User: What surface of the small ribosomal subunit protein uS8 does this minibinder cover?

Target: MALTDLLADALTRIRNGQLAKHAFATVPSSKLVKDVLEVLKDEGYILGYEEFEQKKGINLIKIDLKYYQGQPVINKIVKVSTPGRRIYTQIKKMKKYFGGLGICIVSTPKGVMSDDKARKHHVGGEILCNVF

Starting binder: DSKPSKEMIRFYSSLLSKVPVEKFLKLAEKAFKDSPNIRKELKKQIERVKKGEGSKYDLFRDMLKIMSYDERRLFMKAARREGLQ

A model of the two together, with the target as the first chain:
Amino acid sequence: MALTDLLADALTRIRNGQLAKHAFATVPSSKLVKDVLEVLKDEGYILGYEEFEQKKGINLIKIDLKYYQGQPVINKIVKVSTPGRRIYTQIKKMKKYFGGLGICIVSTPKGVMSDDKARKHHVGGEILCNVF
Amino acid sequence: DSKPSKEMIRFYSSLLSKVPVEKFLKLAEKAFKDSPNIRKELKKQIERVKKGEGSKYDLFRDMLKIMSYDERRLFMKAARREGLQ
């Protein structure tokens, strides 16, 4: 696991947890991961998450995965921006992603938010991941 | 730029078809309070499903196709937050 991509690791553990139909996934804590999880919670893709201390100075996040009658609520979740290639969008070019059935999560000067919220706040930023 | 893929429509139609009709009606009324034509079509399609003249899957597939981007965005967020619990 690379030190520079905790978000990609977290997204992979969510995907793997859903494939295995686990009730939750556990990931290392970071500010960026928490910010993304808050968007996922607000959009209703996960039941929630809670940070806990595994050992002194080492925090993890328990992510409660969401299913409805056996079907995961998240179809796909894909990291867009990588440490080797950052992908940005300006507000003028902010697309209406996935016909409204999915979202793009963007890191902006006003915080990490969905593409729909970024458009309403008139901000662009780094495209972190797509959820569809 | 506002049209969802066929795969996404299939996935979410399948997911939404698991929601009881009464819960879906409540969600649709909130999402489409300014879109009476969509509400009317929804009620029509639900009556057809109750008569066995179509499936809930087909209902959601057709409704997701005729919605605008804003309607789909609002409805799906409400469905995920309130309907899929």
């Amino acid at each position: 696991m690379a030190l520079t991509d905790l978000l990609a690791d977290a997204l992979t553990r969510i995907r793997n947890g859903q494939l295995a139909k686990h009730a939750f996934a556990t990931v290392p804590s970071s500010k960026l991961v928490k910010d993304v999880l808050e968007v996922l919670k607000d959009e209703g893709y996960i039941l929630g998450y809670e940070e806990f201390e595994q050992k002194k100075g080492i925090n993890l996040i328990k992510i409660d995965l969401k299913y409805y009658q056996g079907q995961p609520v998240i179809n796909k979740i894909v990291k867009v921006s990588t440490p080797g290639r950052r992908i940005y969008t300006q507000i003028k070019k902010m697309k209406k992603y996935f016909g409204g059935l999915g979202i793009c999560i963007v890191s902006t000067p006003k915080g990490v938010m969905s593409d729909d919220k970024a458009r309403k706040h008139h901000v662009g930023g780094e495209i972190l991941c797509n959820v569809f | 730029d506002s049209k969802p893929s066929k795969e996404m429509i299939r996935f979410y139609s399948s997911l939404l078809s698991k929601v009881p009709v009464e819960k879906f009606l409540k969600l649709a009324e909130k999402a489409f309070k300014d879109s009476p034509n969509i509400r009317k079509e929804l009620k029509k399609q639900i009556e057809r499903v109750k008569k066995g003249e179509g499936s809930k899957y087909d209902l959601f597939r057709d409704m997701l196709k005729i919605m605008s981007y804003d309607e789909r965005r609002l409805f799906m967020k409400a469905a995920r937050r309130e309907g899929l619990q």

Model: It covers three target patches: an acidic one at D42 and E43, the stretch from Y68 to K76, and a loop from K96 to L101 with F132 nearby. The binder reaches them mainly through helices 1 and 5. All structures and effects on binding described here come from calculation rather than experiment.

User: With the starting binder as the incumbent, what does Y69E/M76S do?

Model: It underperforms in silico. In helix 5, binder Y69 lies against target K96, G99 and G100, and glutamate keeps only the first two. Serine at 76 still touches target L101 and adds a hydrogen bond to its backbone, but that may not repay the nonpolar surface the two swaps remove.

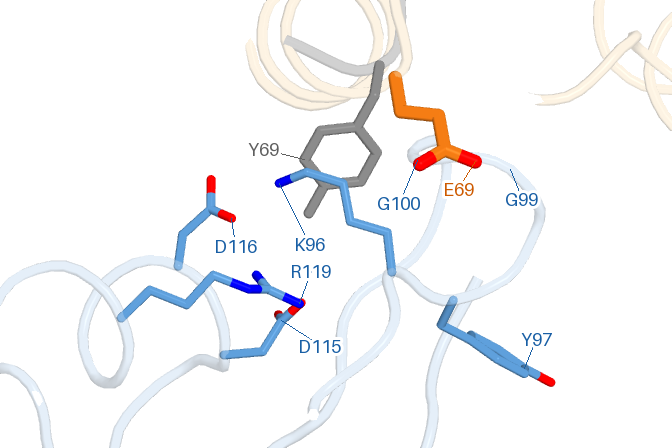
Y69E beside target K96, G99 and G100, with the old side chain gray, the new one orange and target residues blue. Only one of the repeated predictions is pictured each time, with dashes for its possible hydrogen bonds; the discussion ignores those that don't recur across predictions.

User: What about F11K/Y12L in helix 1?

Model: The modelled interaction gets much weaker. Binder F11 rests on target I74 and N75 and makes a backbone hydrogen bond to Q71; lysine turns toward target F98 and F132 instead. Leucine at 12 loses the tyrosine's hold on target L101 and F132. Removing both rings probably strips away much of this helix's packing.

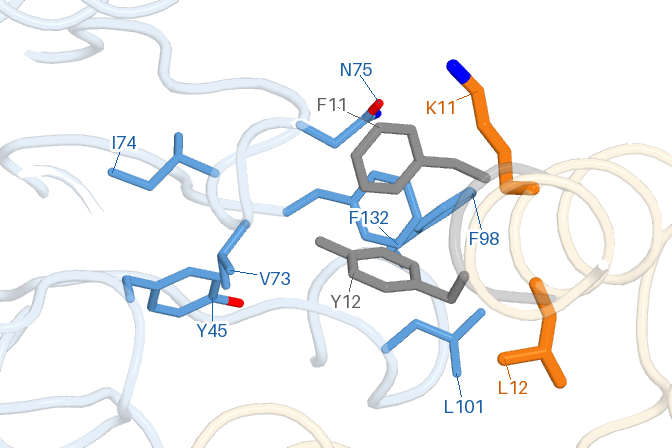
F11K/Y12L with target I74, N75, F98, L101 and F132.

User: How does P20D/M76H/L84I fare?

Model: The calculation disfavors it. Binder L84 sits against target Y68 and V73, whereas isoleucine, which branches nearer the backbone, only grazes Y68. Histidine at 76 still meets target L101, though with a more polar side chain, and position 20 stays marginal. The cost cannot be assigned to one swap.

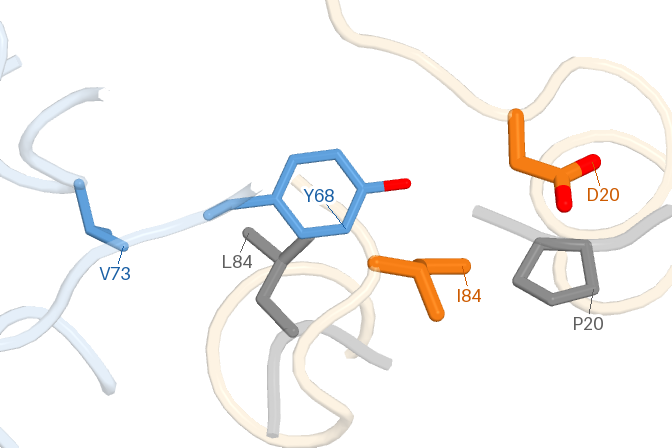
L84I and P20D with target Y68 and V73.

User: And F11N/Y69Q/L84E?

Model: This design is predicted to destabilize the complex greatly. Asparagine at 11 hardly reaches target Q71 and N75, glutamine at 69 loses target G100, and glutamate at 84 trades nonpolar packing for a backbone hydrogen bond with target Y67. New hydrogen bonds elsewhere apparently cannot offset thinner packing at three sites.

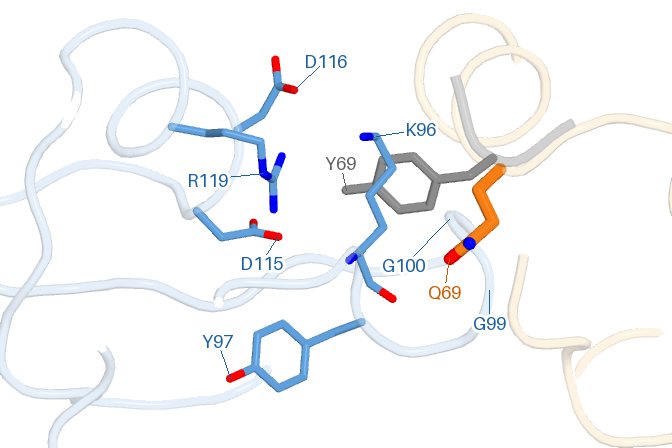
Y69Q near target K96, G99 and G100.

User: What happens with Y12T/Y69W/Q85H?

Model: It underperforms the incumbent in silico. Threonine at 12 is apparently too short to cover target L101 and F132 as tyrosine does. Tryptophan at 69 loses target G100 despite its size, and position 85 remains peripheral. The pose also shifts, which blurs each swap's role.

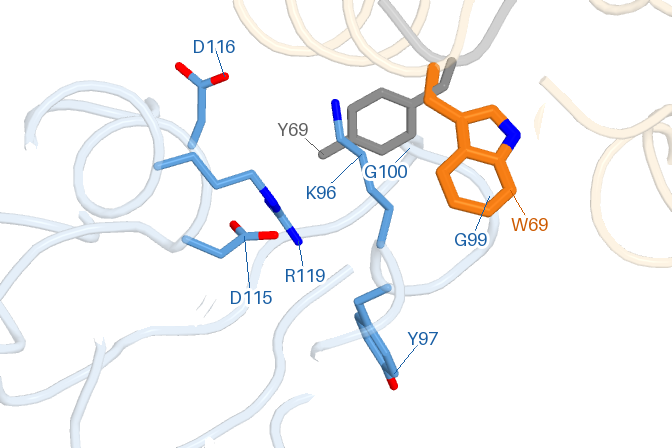
Y69W beside target K96, G99 and G100.

User: What does R81E/G83S do in helix 5?

Model: The modelled interaction weakens. Binder R81 forms a salt bridge with target D42 and a hydrogen bond to its backbone. Glutamate loses both and brings negative charge to an acidic patch, a plausible penalty. Binder K77 also loses its bridge to that aspartate, while serine at 83 only brushes the target.

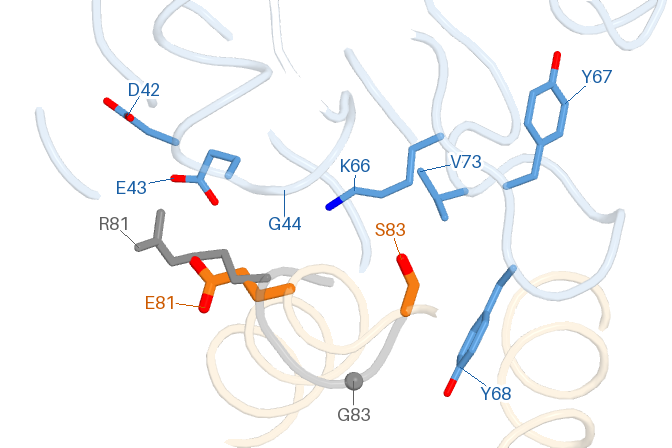
R81E/G83S with target D42, E43, K66 and Y68.

User: How about E7D/F11Q/K77E?

Model: It is strongly disfavored by the calculation. No reliable pose emerges, so the new contacts are unknown. In the incumbent, binder E7 pairs with target K76 and binder K77 with target D42. Shortening one partner, reversing the other's charge and removing the ring at 11 could undermine several anchors together.

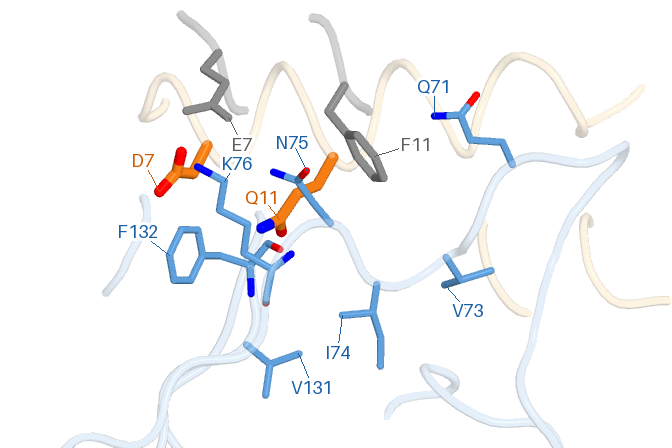
F11Q and E7D laid onto the earlier design's pose, near target Q71, I74, N75 and K76.

User: And F11Y/Y69H?

Model: The modelled interaction is essentially unchanged, so the incumbent stays. Tyrosine at 11 keeps the backbone bond to target Q71 and adds a hydrogen bond to the backbone of target P72. Histidine at 69 preserves contact with target K96, G99 and G100 and bonds to the G100 backbone. Together these rings seem to be adequate substitutes.

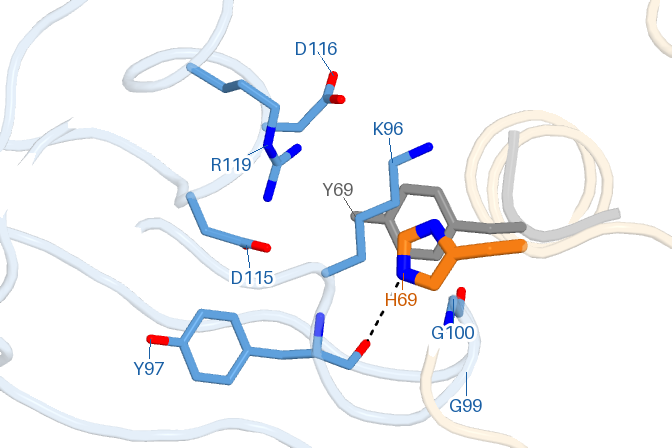
Y69H with target K96, G99 and G100.

User: What comes of K18E/L64H/L84F?

Model: The swaps are predicted to destabilize the complex. Binder K18 lies along target Y68, Q69 and Q71, contacts that glutamate largely gives up. Histidine at 64 loses the leucine's contact with target L101. Phenylalanine at 84 retains target Y68 and V73, making the other two swaps likelier causes.

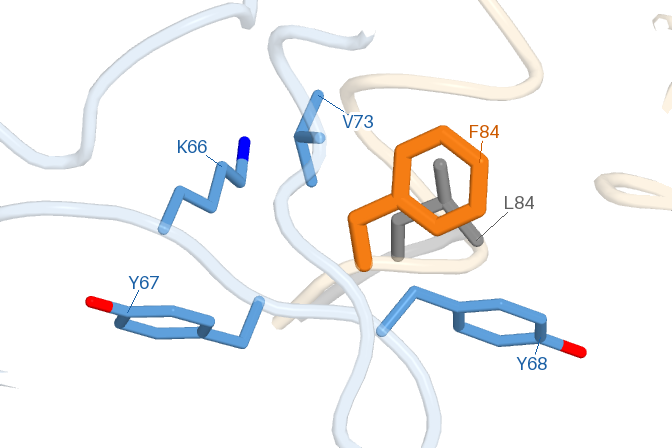
L84F beside target Y68 and V73.

User: How does F11H/Y69G/R81F compare?

Model: It underperforms in silico. Histidine at 11 retains only target N75, and glycine at 69 has no side chain to lay on the target's K96 loop. Phenylalanine at 81 rests against target D42, E43 and G44, but cannot replace the arginine's salt bridge. Each loss may contribute.

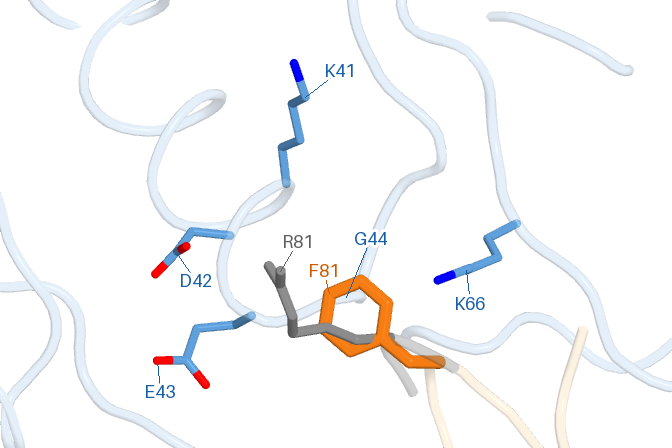
R81F near target D42, E43 and G44.

User: What about L15N/L84M?

Model: The calculation disfavors this pair. Binder L15 leans on target Q71, whereas asparagine finds no lasting contact, and the hydrogen bonds from binder F11 and S14 to that glutamine also vanish. Methionine at 84 extends its contacts to target K66 and Y67, so the trouble more likely lies in helix 1.

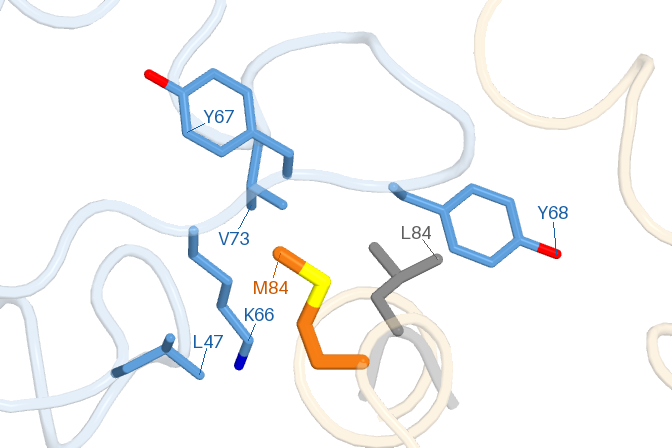
L84M with target K66, Y67, Y68 and V73.

User: What does S2P/A31Y do?

Model: It outperforms the starting binder in silico and becomes the incumbent. Binder S2 only skims target G99, while proline settles against target K96 and may stiffen the binder's N-terminal loop. Position 31 in helix 2 has no lasting target contact before or after, though an indirect contribution remains possible.

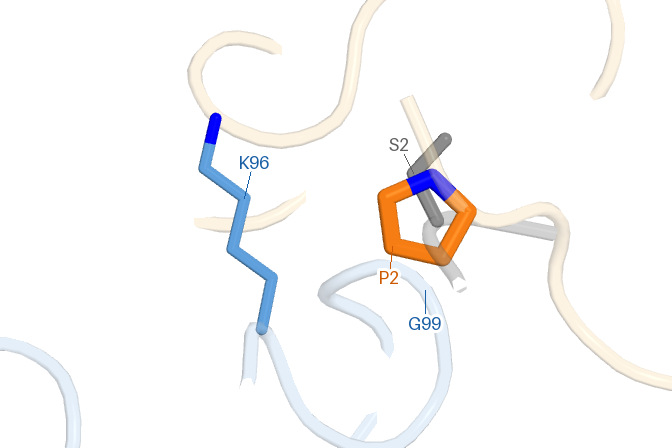
S2P beside target K96 and G99.

User: On that background, what about D70E/L84F?

Model: It performs about the same in silico and is not carried forward. Binder D70 sits near the like charge of target D116, while the longer glutamate forms a salt bridge with target K96. Phenylalanine at 84 covers target Y68 and V73 as leucine does. The more attractive charge pairing brings no evident net gain.

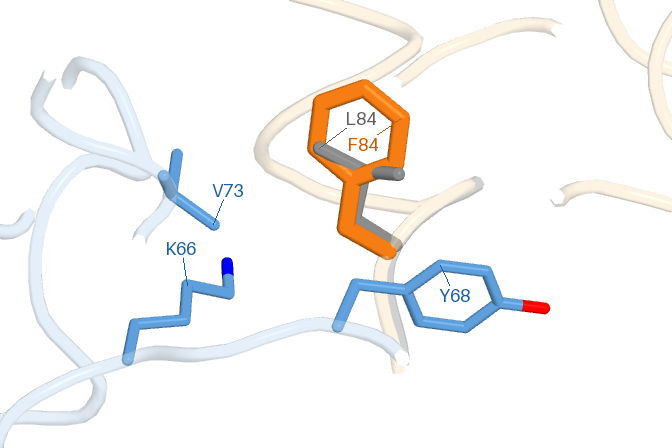
L84F near target K66, Y68 and V73.

User: And M8Q/G83L/L84F?

Model: The modelled interaction gets stronger, and these swaps join S2P/A31Y in the incumbent. Glutamine at 8 keeps target L101 but loses F98 and F132. Leucine at 83 only grazes target Y68, and phenylalanine at 84 keeps the existing partners. Elsewhere, binder E7 gains a hydrogen bond to target N75, and binder K77 a salt bridge to target E43. Those may help, but the swapped residues' own contacts do not explain the gain.

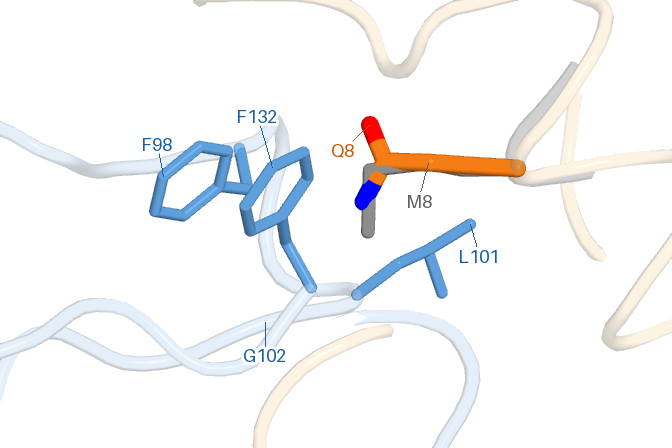
M8Q with target F98, L101 and F132.

User: How does P2E/F11H fare against this incumbent?

Model: It is disfavored by the calculation. Glutamate at 2 gives up the proline's packing against target K96, and binder D1 loses its salt bridge to that lysine. Histidine at 11 adds hydrogen bonds to target Q71 and the V73 backbone, but leaves target I74. Either swap could be responsible.

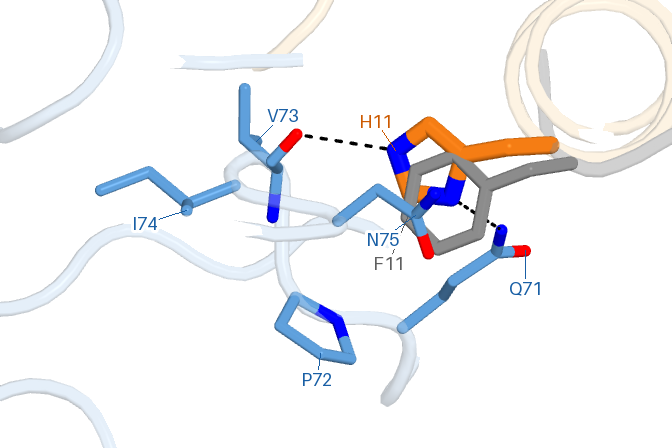
F11H beside target Q71, V73, I74 and N75.

User: What about P2E/F11H/I66G?

Model: This design underperforms the incumbent in silico. Glutamate at 2 now bridges to target K95 and bonds to the nearby backbone, while histidine again misses target I74. Binder position 66 makes no lasting target contact, but glycine may loosen helix 4, where binder L64 loses target L101.

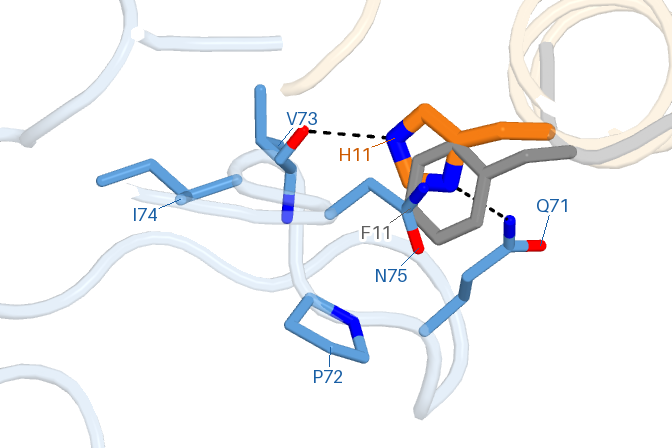
F11H with the target stretch from Q71 to N75.

User: And F11H/A78L?

Model: The pair is predicted to destabilize the complex. Position 78 in helix 5 stays off the target with either side chain, so suspicion falls on histidine at 11. It again exchanges contact with target I74 for hydrogen bonds, which may poorly repay the cost of taking a polar ring out of water.

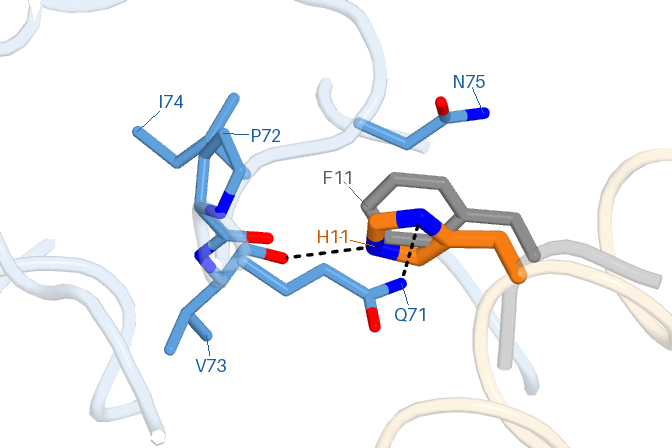
F11H near target Q71, V73, I74 and N75.

User: What happens with F11H/E53D/D70E?

Model: The modelled interaction gets weaker. Histidine makes the same exchange, and loop position 53 remains away from the interface. Here glutamate at 70 lies near target D116 instead of pairing with target K96, so repulsion may add to the cost.

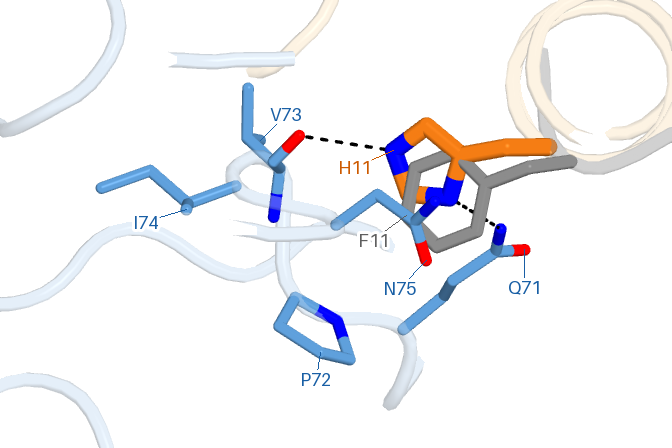
F11H alongside target Q71 through N75.

User: How about F11H/K40R?

Model: The calculation disfavors it. Neither residue at 40, in helix 3, holds the target. Histidine again gains hydrogen bonds and loses target I74, while binder L64 slips off target L101. F11H is never tested alone, but its recurrence with different partners suggests that phenylalanine suits this site better.

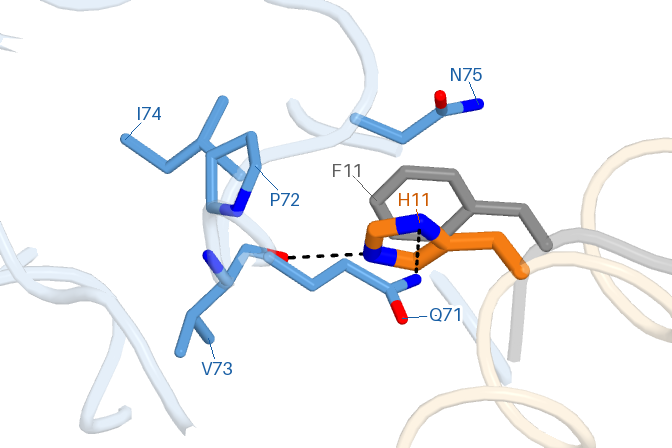
F11H with target Q71, P72, V73, I74 and N75.

User: Which design is best overall?

Model: The predictions favor the one carrying S2P/M8Q/A31Y/G83L/L84F, whose interface is modelled with confidence.

Its sequence: DPKPSKEQIRFYSSLLSKVPVEKFLKLAEKYFKDSPNIRKELKKQIERVKKGEGSKYDLFRDMLKIMSYDERRLFMKAARRELFQ

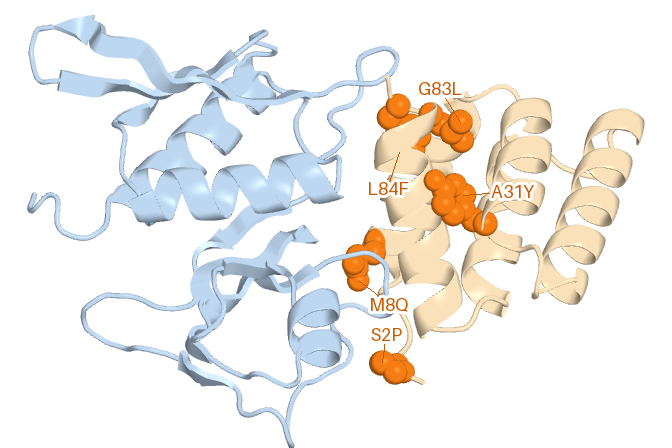
The whole final complex, with the target pale blue, the binder pale orange and side chains that differ from the start as orange spheres.

User: What does this target want from a binder?

Model: The predictions favor aromatic packing from helix 1 and positive charge from helix 5, though every design combines swaps, so individual preferences are inferred. Binder position 11 suits phenylalanine, or perhaps tyrosine, against the target's Q71 to N75 stretch. Binder Y12, L64 and M76 supply nonpolar surface around target L101, while binder L15 and K18 lie along target Q71.

Binder R73, K77, R80 and R81 complement the acidic target D42 and E43. The target's K96 loop suits tyrosine or possibly histidine at binder position 69, along with proline at 2. Leucine or phenylalanine at 84 covers target Y68 and V73.

The calculation disfavors designs with acids facing target D42, smaller side chains at 12, or lysine, asparagine, glutamine or histidine at 11. Added hydrogen bonds often fail to make up for lost packing in these models.